Redesigning a minibinder against a bacterial TNase-like protein

A lone phenylalanine stands out among the leucines and isoleucines of the N-terminal helix of the target, a bacterial TNase-like domain-containing protein. That helix and some nearby strands and loops formed the site for a 63-residue, three-helix minibinder. All structures and binding effects described here were computed, and none was measured.

Target sequence: MKNILFIVLLLPAINCFGEDSFRVVSVHDGDSVTVLTVEKKQIKIRLEGIDAPELKQAFGSRAKEHLSSLIMGKDVTLILKGEDLYNRTLSKILLDGQDVNLTMISDGFAWHYSKYSKDKKFAEAEAEARTKKKGLWKDQDPVAPWDYRSNQKVKK

Starting binder: SLIEYLLARFKRSAEARAQFKEMLEEAGIPYDPDSPAFRAFFRKVVHQGFRELREAEEEEAGQ

A model of the two together, with the target as the first chain:
Amino acid sequence: MKNILFIVLLLPAINCFGEDSFRVVSVHDGDSVTVLTVEKKQIKIRLEGIDAPELKQAFGSRAKEHLSSLIMGKDVTLILKGEDLYNRTLSKILLDGQDVNLTMISDGFAWHYSKYSKDKKFAEAEAEARTKKKGLWKDQDPVAPWDYRSNQKVKK
Amino acid sequence: SLIEYLLARFKRSAEARAQFKEMLEEAGIPYDPDSPAFRAFFRKVVHQGFRELREAEEEEAGQ
Repeated sequence: MKNILFIVLLLPAINCFGEDSFRVVSVHDGDSVTVLTVEKKQIKIRLEGIDAPELKQAFGSRAKEHLSSLIMGKDVTLILKGEDLYNRTLSKILLDGQDVNLTMISDGFAWHYSKYSKDKKFAEAEAEARTKKKGLWKDQDPVAPWDYRSNQKVKK
Repeated sequence: SLIEYLLARFKRSAEARAQFKEMLEEAGIPYDPDSPAFRAFFRKVVHQGFRELREAEEEEAGQ
């Protein structure tokens, strides 16, 4: 039985064939998009490490519009992180080398999802956005998206 | 999906095909990328690979 190290080496061999460029063809909310591969196949992307307000939550539409203004219709590169429980591709998105996931936090349109991410840059960017009252941090008592979702389950 | 994207890249990499062929032979699975058995095994290997990468990243962060 082959060990786990062999499996880890196979993934880089597949991924190192070539870094593809992906066209952003739809922005669904502040942390979900659809991209198009060079073979014209669609991939649903979840932005790894961040959590944006839900569409019906306060600031949800603004977060979606902000992400759209950053990347809609543009060619991006992806740093693949895996799949979530809903079969979406977890990824960091780079535009011209710039971390779009980080930018959403820095601009105050998404939370650092600290339950699933230990990225210190994300934590620092959120702290700075809070201090500078960027975007959603202008609200006196902003509700985290994970708390918003939990409250919706209780009312149902 | 991620699996279909990675499979397309797999088909274009001679190194990946050679490495995966050995794994398939060990598991008794025919080399047929369009078969359900091949695709299920490919998905399992990919998911395990991302899980191991995440665990390695957590170990570095813990040090």

At the outset, binder Leu2, Tyr5 and Phe50 rested on the strands around target Leu80, while binder Leu6, Phe10, Ala16 and Phe42 gathered around target Ile14. Each candidate made a swap in the binder and was compared with the template, meaning the leading design at that point.

1. L2R, in the first helix, was predicted to diminish binding. Binder Leu2 had lain against target Leu80, Gly82, Glu83 and Thr89, whereas the arginine version could not be placed reliably. A long, charged side chain probably suited this patch poorly, even with a glutamate nearby, though the uncertain placement left that an inference.

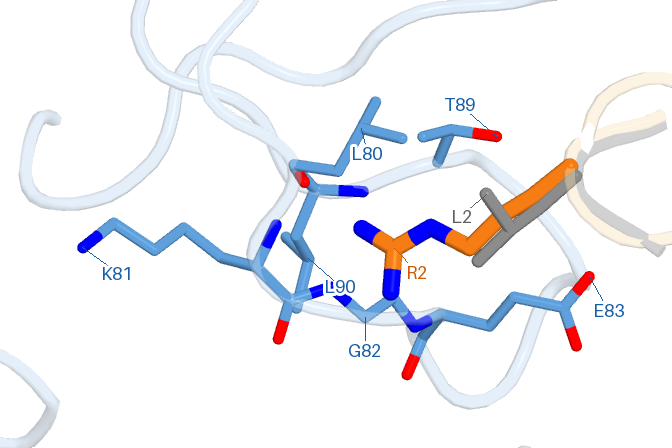
L2R is overlaid on the earlier design's pose near target Leu80, Gly82, Glu83 and Thr89, with the old side chain gray, the new one orange and target residues blue. The close-ups each come from a single predicted structure, whose polar contacts are dashed; a bond that most other predictions lack is treated as absent in the text.

2. E26R, in the second helix, left predicted affinity about the same. Binder Glu26 had only grazed target Met1 and Lys2, and arginine found no lasting partner. Reversing a charge seemed to matter little where contact was so faint, and the template was unchanged.

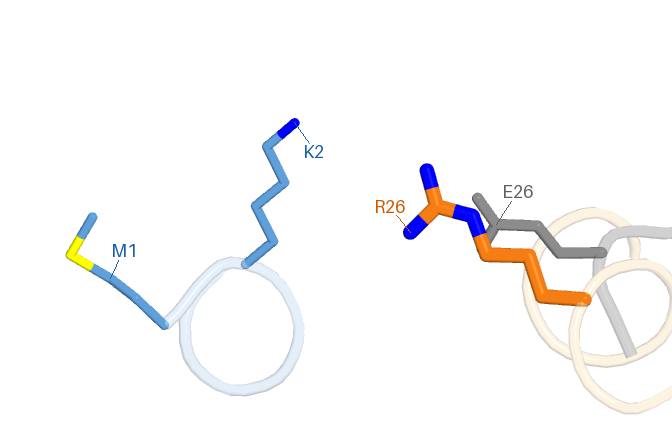
E26R is shown with target Met1 and Lys2.

3. With L6M, in the first helix, the predicted effect was neutral. Methionine leaned on target Ile14 just as leucine had. Both side chains are hydrophobic and similar in size, which plausibly made them interchangeable here. The template kept its leucine.

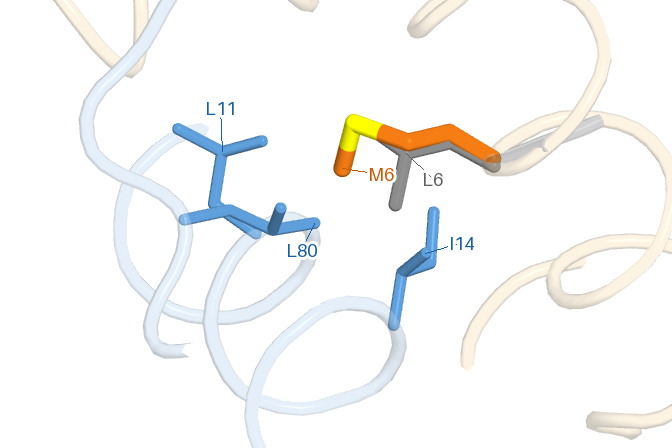
L6M is shown beside target Leu11, Ile14 and Leu80.

4. Q48I, in the third helix, was predicted to bind about as well as the template. Isoleucine took over glutamine's contact with target Ile7, which binder Met23 and Val45 now also reached, while binder Phe42 lost target Ile14. The gains and the loss may have cancelled, and the swap was set aside.

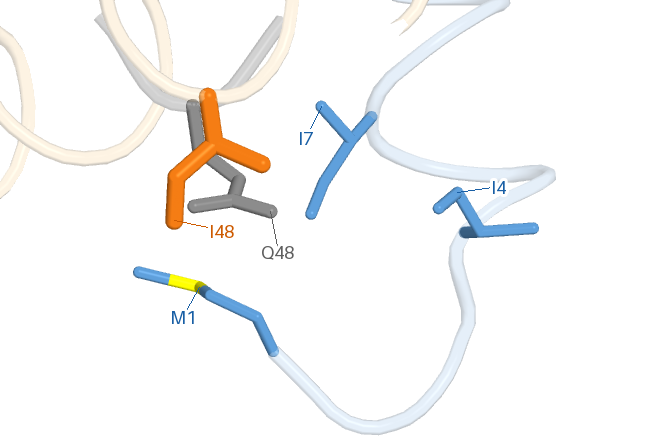
Q48I is shown with target Met1, Ile4 and Ile7.

5. F10Y, in the first helix, made no clear difference to predicted binding. Binder Phe10 had pressed against target Ile14, but tyrosine, with its added hydroxyl, only brushed it. Loosening this contact apparently cost little, though nothing was gained either, and phenylalanine stayed.

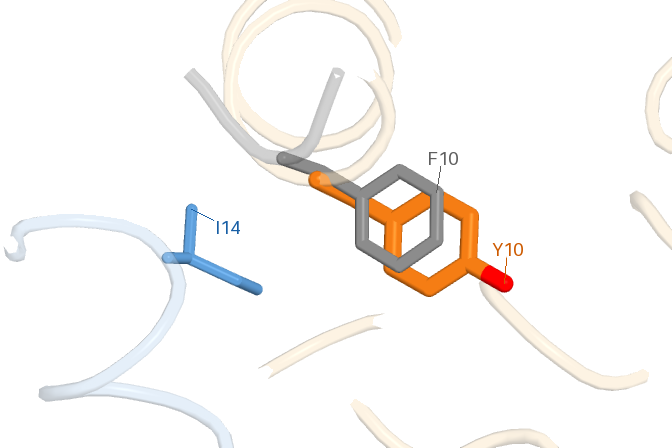
F10Y is shown next to target Ile14.

6. For Q19M, in the second helix, predicted affinity held steady. Glutamine had skimmed target Phe6, Leu9 and Leu10, while methionine settled onto the two leucines. Binder Arg43 also gained a salt bridge to target Glu83. These contacts looked favorable and did not explain the flat result. The swap was not kept.

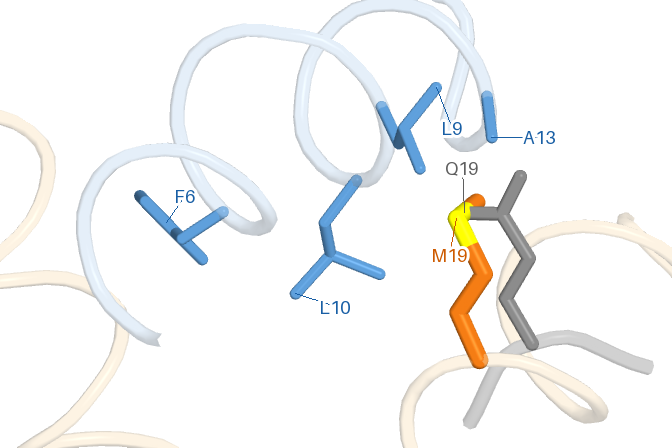
Q19M is shown among target Phe6, Leu9, Leu10 and Ala13.

7. E52I, in the third helix, was predicted to leave binding essentially unchanged. Glutamate had touched target Ile4; isoleucine touched target Ile7 instead, and binder Leu53 reached target Leu11. A greasier side chain seemed merely to trade one patch of the helix for another, so Glu52 remained in the binder.

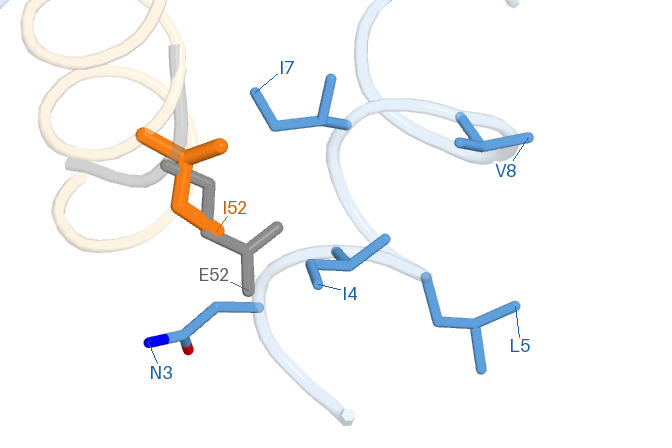
E52I is shown along target Asn3, Ile4, Leu5, Ile7 and Val8.

8. The predicted effect of F50V, in the third helix, was negligible. Phenylalanine had spanned target Leu11, Leu80, Lys81 and Gly82, of which the smaller valine retained only Leu80. The pose shifted: binder Ser1 and Tyr5 formed hydrogen bonds to the backbone of target Gln42 and Cys16, respectively, and binder Leu2 met target Phe17. Meanwhile, binder Leu2 left target Gly82 and Glu83, and binder Tyr5 left target Leu80. The rearrangement may have compensated for the missing ring. The template stood.

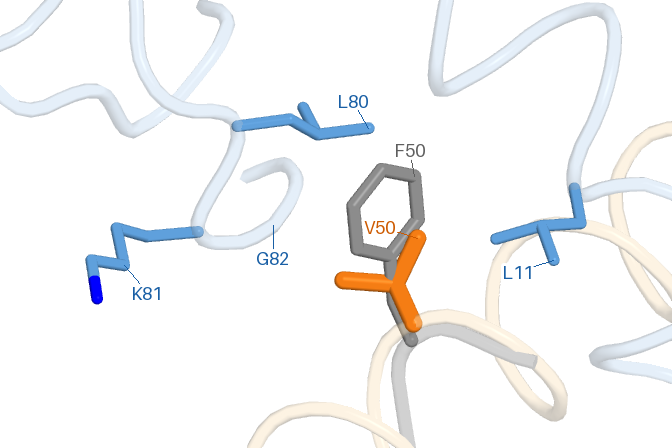
F50V is shown with target Leu11, Leu80, Lys81 and Gly82.

9. V45K, in the third helix, was predicted to boost binding. Valine had been at the fringe of target Ile7 and Leu10, whereas lysine lay against target Phe6, a contact that its long hydrocarbon stem can provide. The pose shifted too. Binder Leu6, Phe10 and Phe42 let go of target Ile14, binder Leu6 and Arg9 settled on target Leu10, and Arg9 hydrogen-bonded to that leucine's backbone. The benefit may have come from this new seating as much as from lysine itself. This candidate became the template.

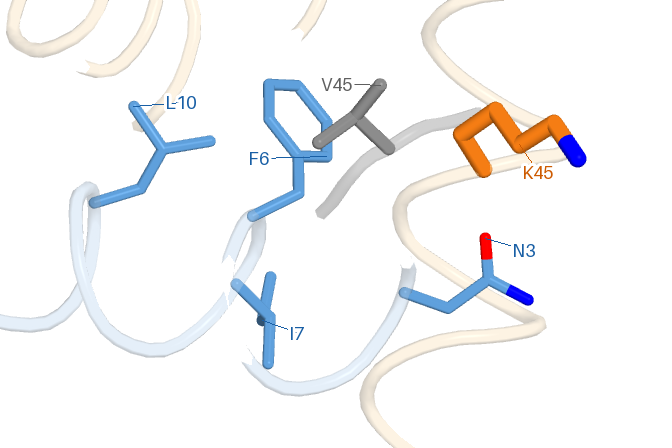
V45K is shown near target Asn3, Phe6, Ile7 and Leu10.

10. Predicted affinity decreased with L6E, in the first helix. Glutamate still touched target Leu10, as leucine had, but binder Phe10 and Ala16 lost their hold on that residue. Binder Arg9 gained target Leu11 and lost target Pro12, and binder Gln19 hydrogen-bonded to the backbone of target Phe6. A carboxylate among hydrophobic side chains probably paid a price for shedding water and disturbed its neighbors. The swap was dropped.

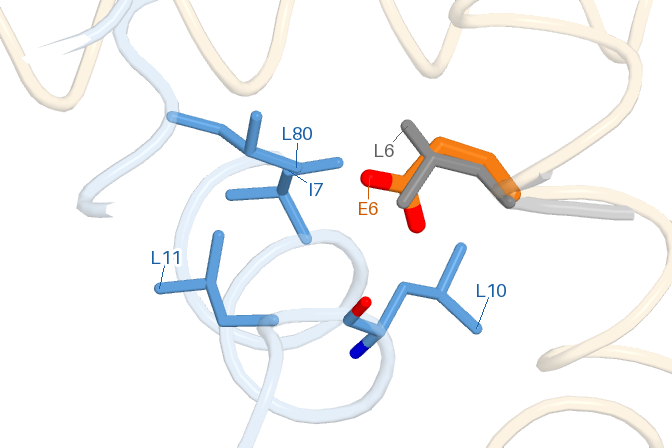
L6E is shown with target Ile7, Leu10, Leu11 and Leu80.

11. R43S, in the third helix, was predicted to bind neither better nor worse. Arginine had made only glancing contact with target Glu83, and serine had no persistent contact at all. The opposite charges apparently contributed little in this template, which retained its arginine.

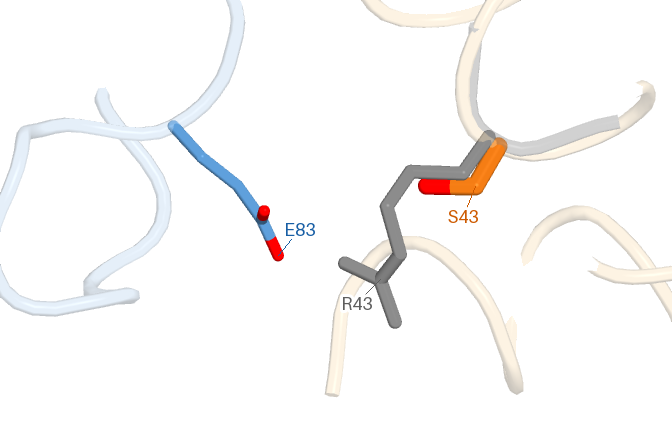
R43S is shown beside target Glu83.

12. After E15S, in the second helix, predicted binding was much as before. Serine preserved glutamate's contact with target Leu9, and binder Gln19 moved onto target Phe6. The position seemed to need neither length nor charge, but the swap offered no advantage and was not carried forward.

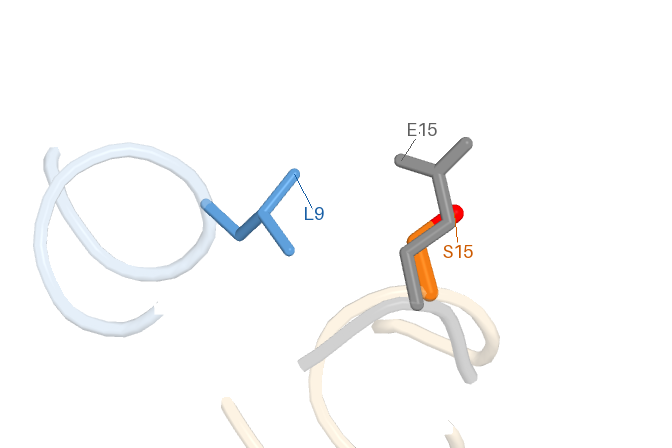
E15S is shown next to target Leu9.

13. The candidate carrying L6N, in the first helix, was predicted to bind far more weakly. Leucine's contact with target Leu10 gave way to a complex with no dependable arrangement. Together with the tolerated methionine, tried in the earlier pose, and the unfavorable glutamate, this suggested a need for a hydrophobic side chain. Asparagine may have fared worse than glutamate because it is shorter and a poorer helix former. Leucine stayed.

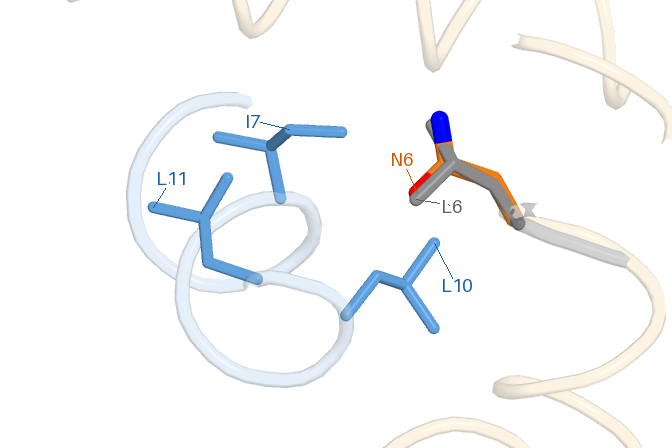
L6N is shown with target Ile7, Leu10 and Leu11.

14. Q19I, in the second helix, was predicted to bind much more tightly. Glutamine had hovered at the edge of target Lys2, Leu5, Phe6 and Leu9, whereas isoleucine sat against target Leu5. Binder Ala16 gained contact with target Phe6, and binder Glu22 formed a salt bridge with target Lys2. A compact, branched hydrocarbon plausibly seated the two helices more snugly. Methionine had brought no gain here, but it was tried before the pose shifted, so either shape or setting could explain the difference. This design, carrying V45K and Q19I, became the template.

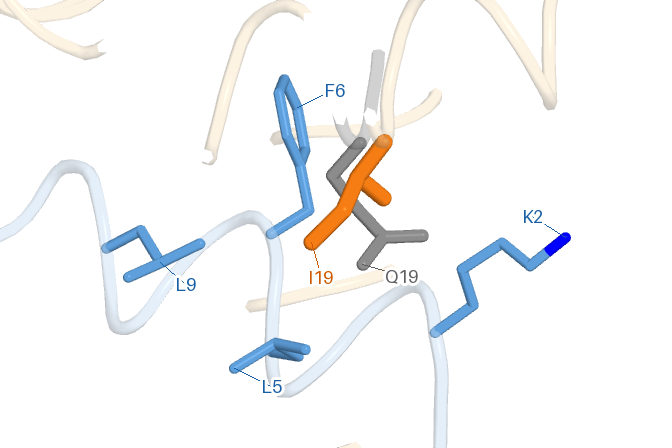
Q19I is shown among target Lys2, Leu5, Phe6 and Leu9.

15. For I3K, in the first helix, the predicted effect was negative. Isoleucine had scarcely reached target Glu83, and lysine formed no stable contact despite its complementary charge. Binder Tyr5 gained target Pro12, while binder Ala16 lost target Leu10. The contacts at the swapped position explained little; isoleucine may have helped support the binder's own fold. The template was retained.

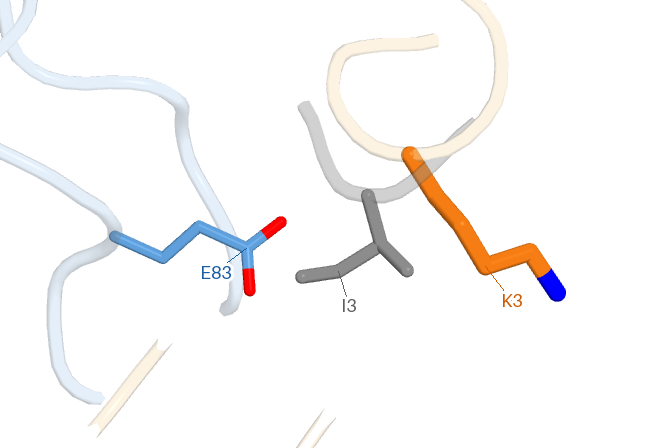
I3K is shown near target Glu83.

16. M23S, in the second helix, was predicted to bind worse. Methionine had covered target Phe6, while serine only just reached target Lys2. Binder Ile19 picked up target Phe6 and binder Tyr5 met target Pro12, but binder Arg9 lost a salt bridge to target Glu19. A small polar side chain probably could not replace methionine's broad contact with the aromatic ring, and the swap was discarded.

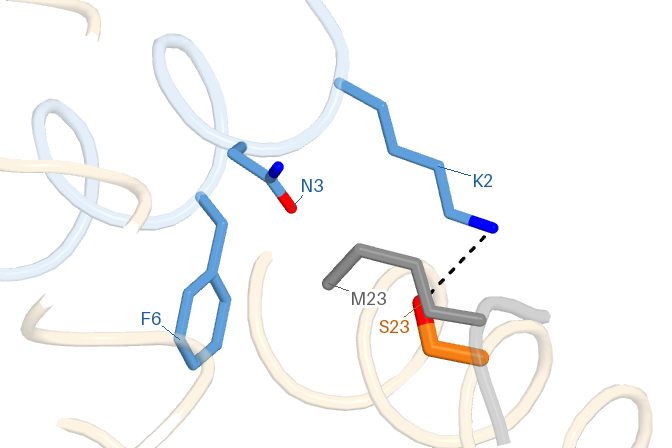
M23S is shown with target Lys2, Asn3 and Phe6.

17. Predicted affinity increased with R12N, in the first helix. Arginine had formed a salt bridge with target Glu39, and asparagine had no regular partner on the target. Binder Tyr5 also lost its hydrogen bond and packing with target Asp20, and binder Arg9 lost target Pro12. These losses did not explain the improvement. Asparagine may have suited the end of the helix, but that was conjecture. The swap joined the template.

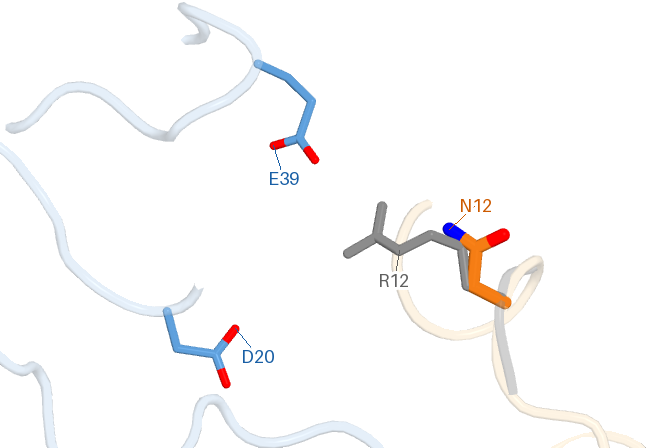
R12N is shown with target Asp20 and Glu39.

The best design overall combined V45K, Q19I and R12N. It was predicted to bind far better than the starting binder, and its interface was modelled with confidence.

Final binder: SLIEYLLARFKNSAEARAIFKEMLEEAGIPYDPDSPAFRAFFRKKVHQGFRELREAEEEEAGQ

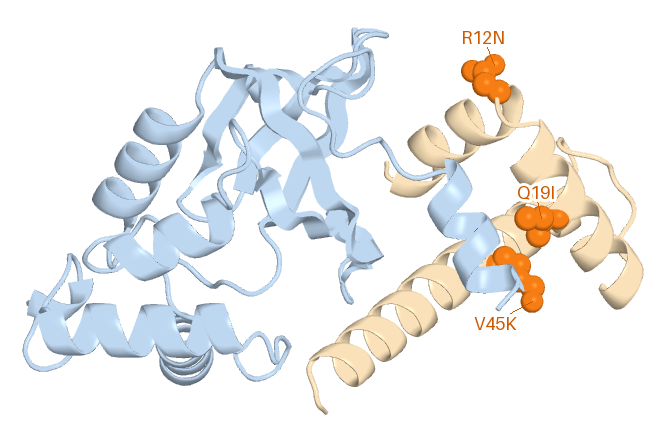
The whole final complex is shown with the target pale blue, the binder pale orange and the side chains that differ from the start as orange spheres.

Against this target, the predictions favored close, largely hydrophobic coverage of the N-terminal helix, especially target Leu5, Phe6 and Leu10. In the binder, that meant leucine at position 6, isoleucine at 19 and a long hydrophobic side chain such as methionine at 23, with lysine at 45 reaching the target's aromatic ring. Binder Ala16, Phe20 and Phe42 completed that surface, although they were never varied. On the strands around target Leu80, the predictions favored leucine over arginine at binder position 2. Binder Tyr5 and Phe50 shared this patch, though the latter could shrink with a change of pose.

Polar contacts framed the modelled interface: binder Arg9 met target Asp20 and the backbone of target Leu10 and Leu11, binder Glu22 and Glu26 met target Lys2, binder Arg43 and His47 met target Glu83, and binder Glu57 met target Lys81. A salt bridge was no guarantee of benefit, however, since asparagine was favored over the bridging arginine at binder position 12. The predictions argued against putting polar or charged side chains at binder positions 2, 6 and 23, and against replacing binder Ile3 with lysine simply because a target glutamate lay nearby.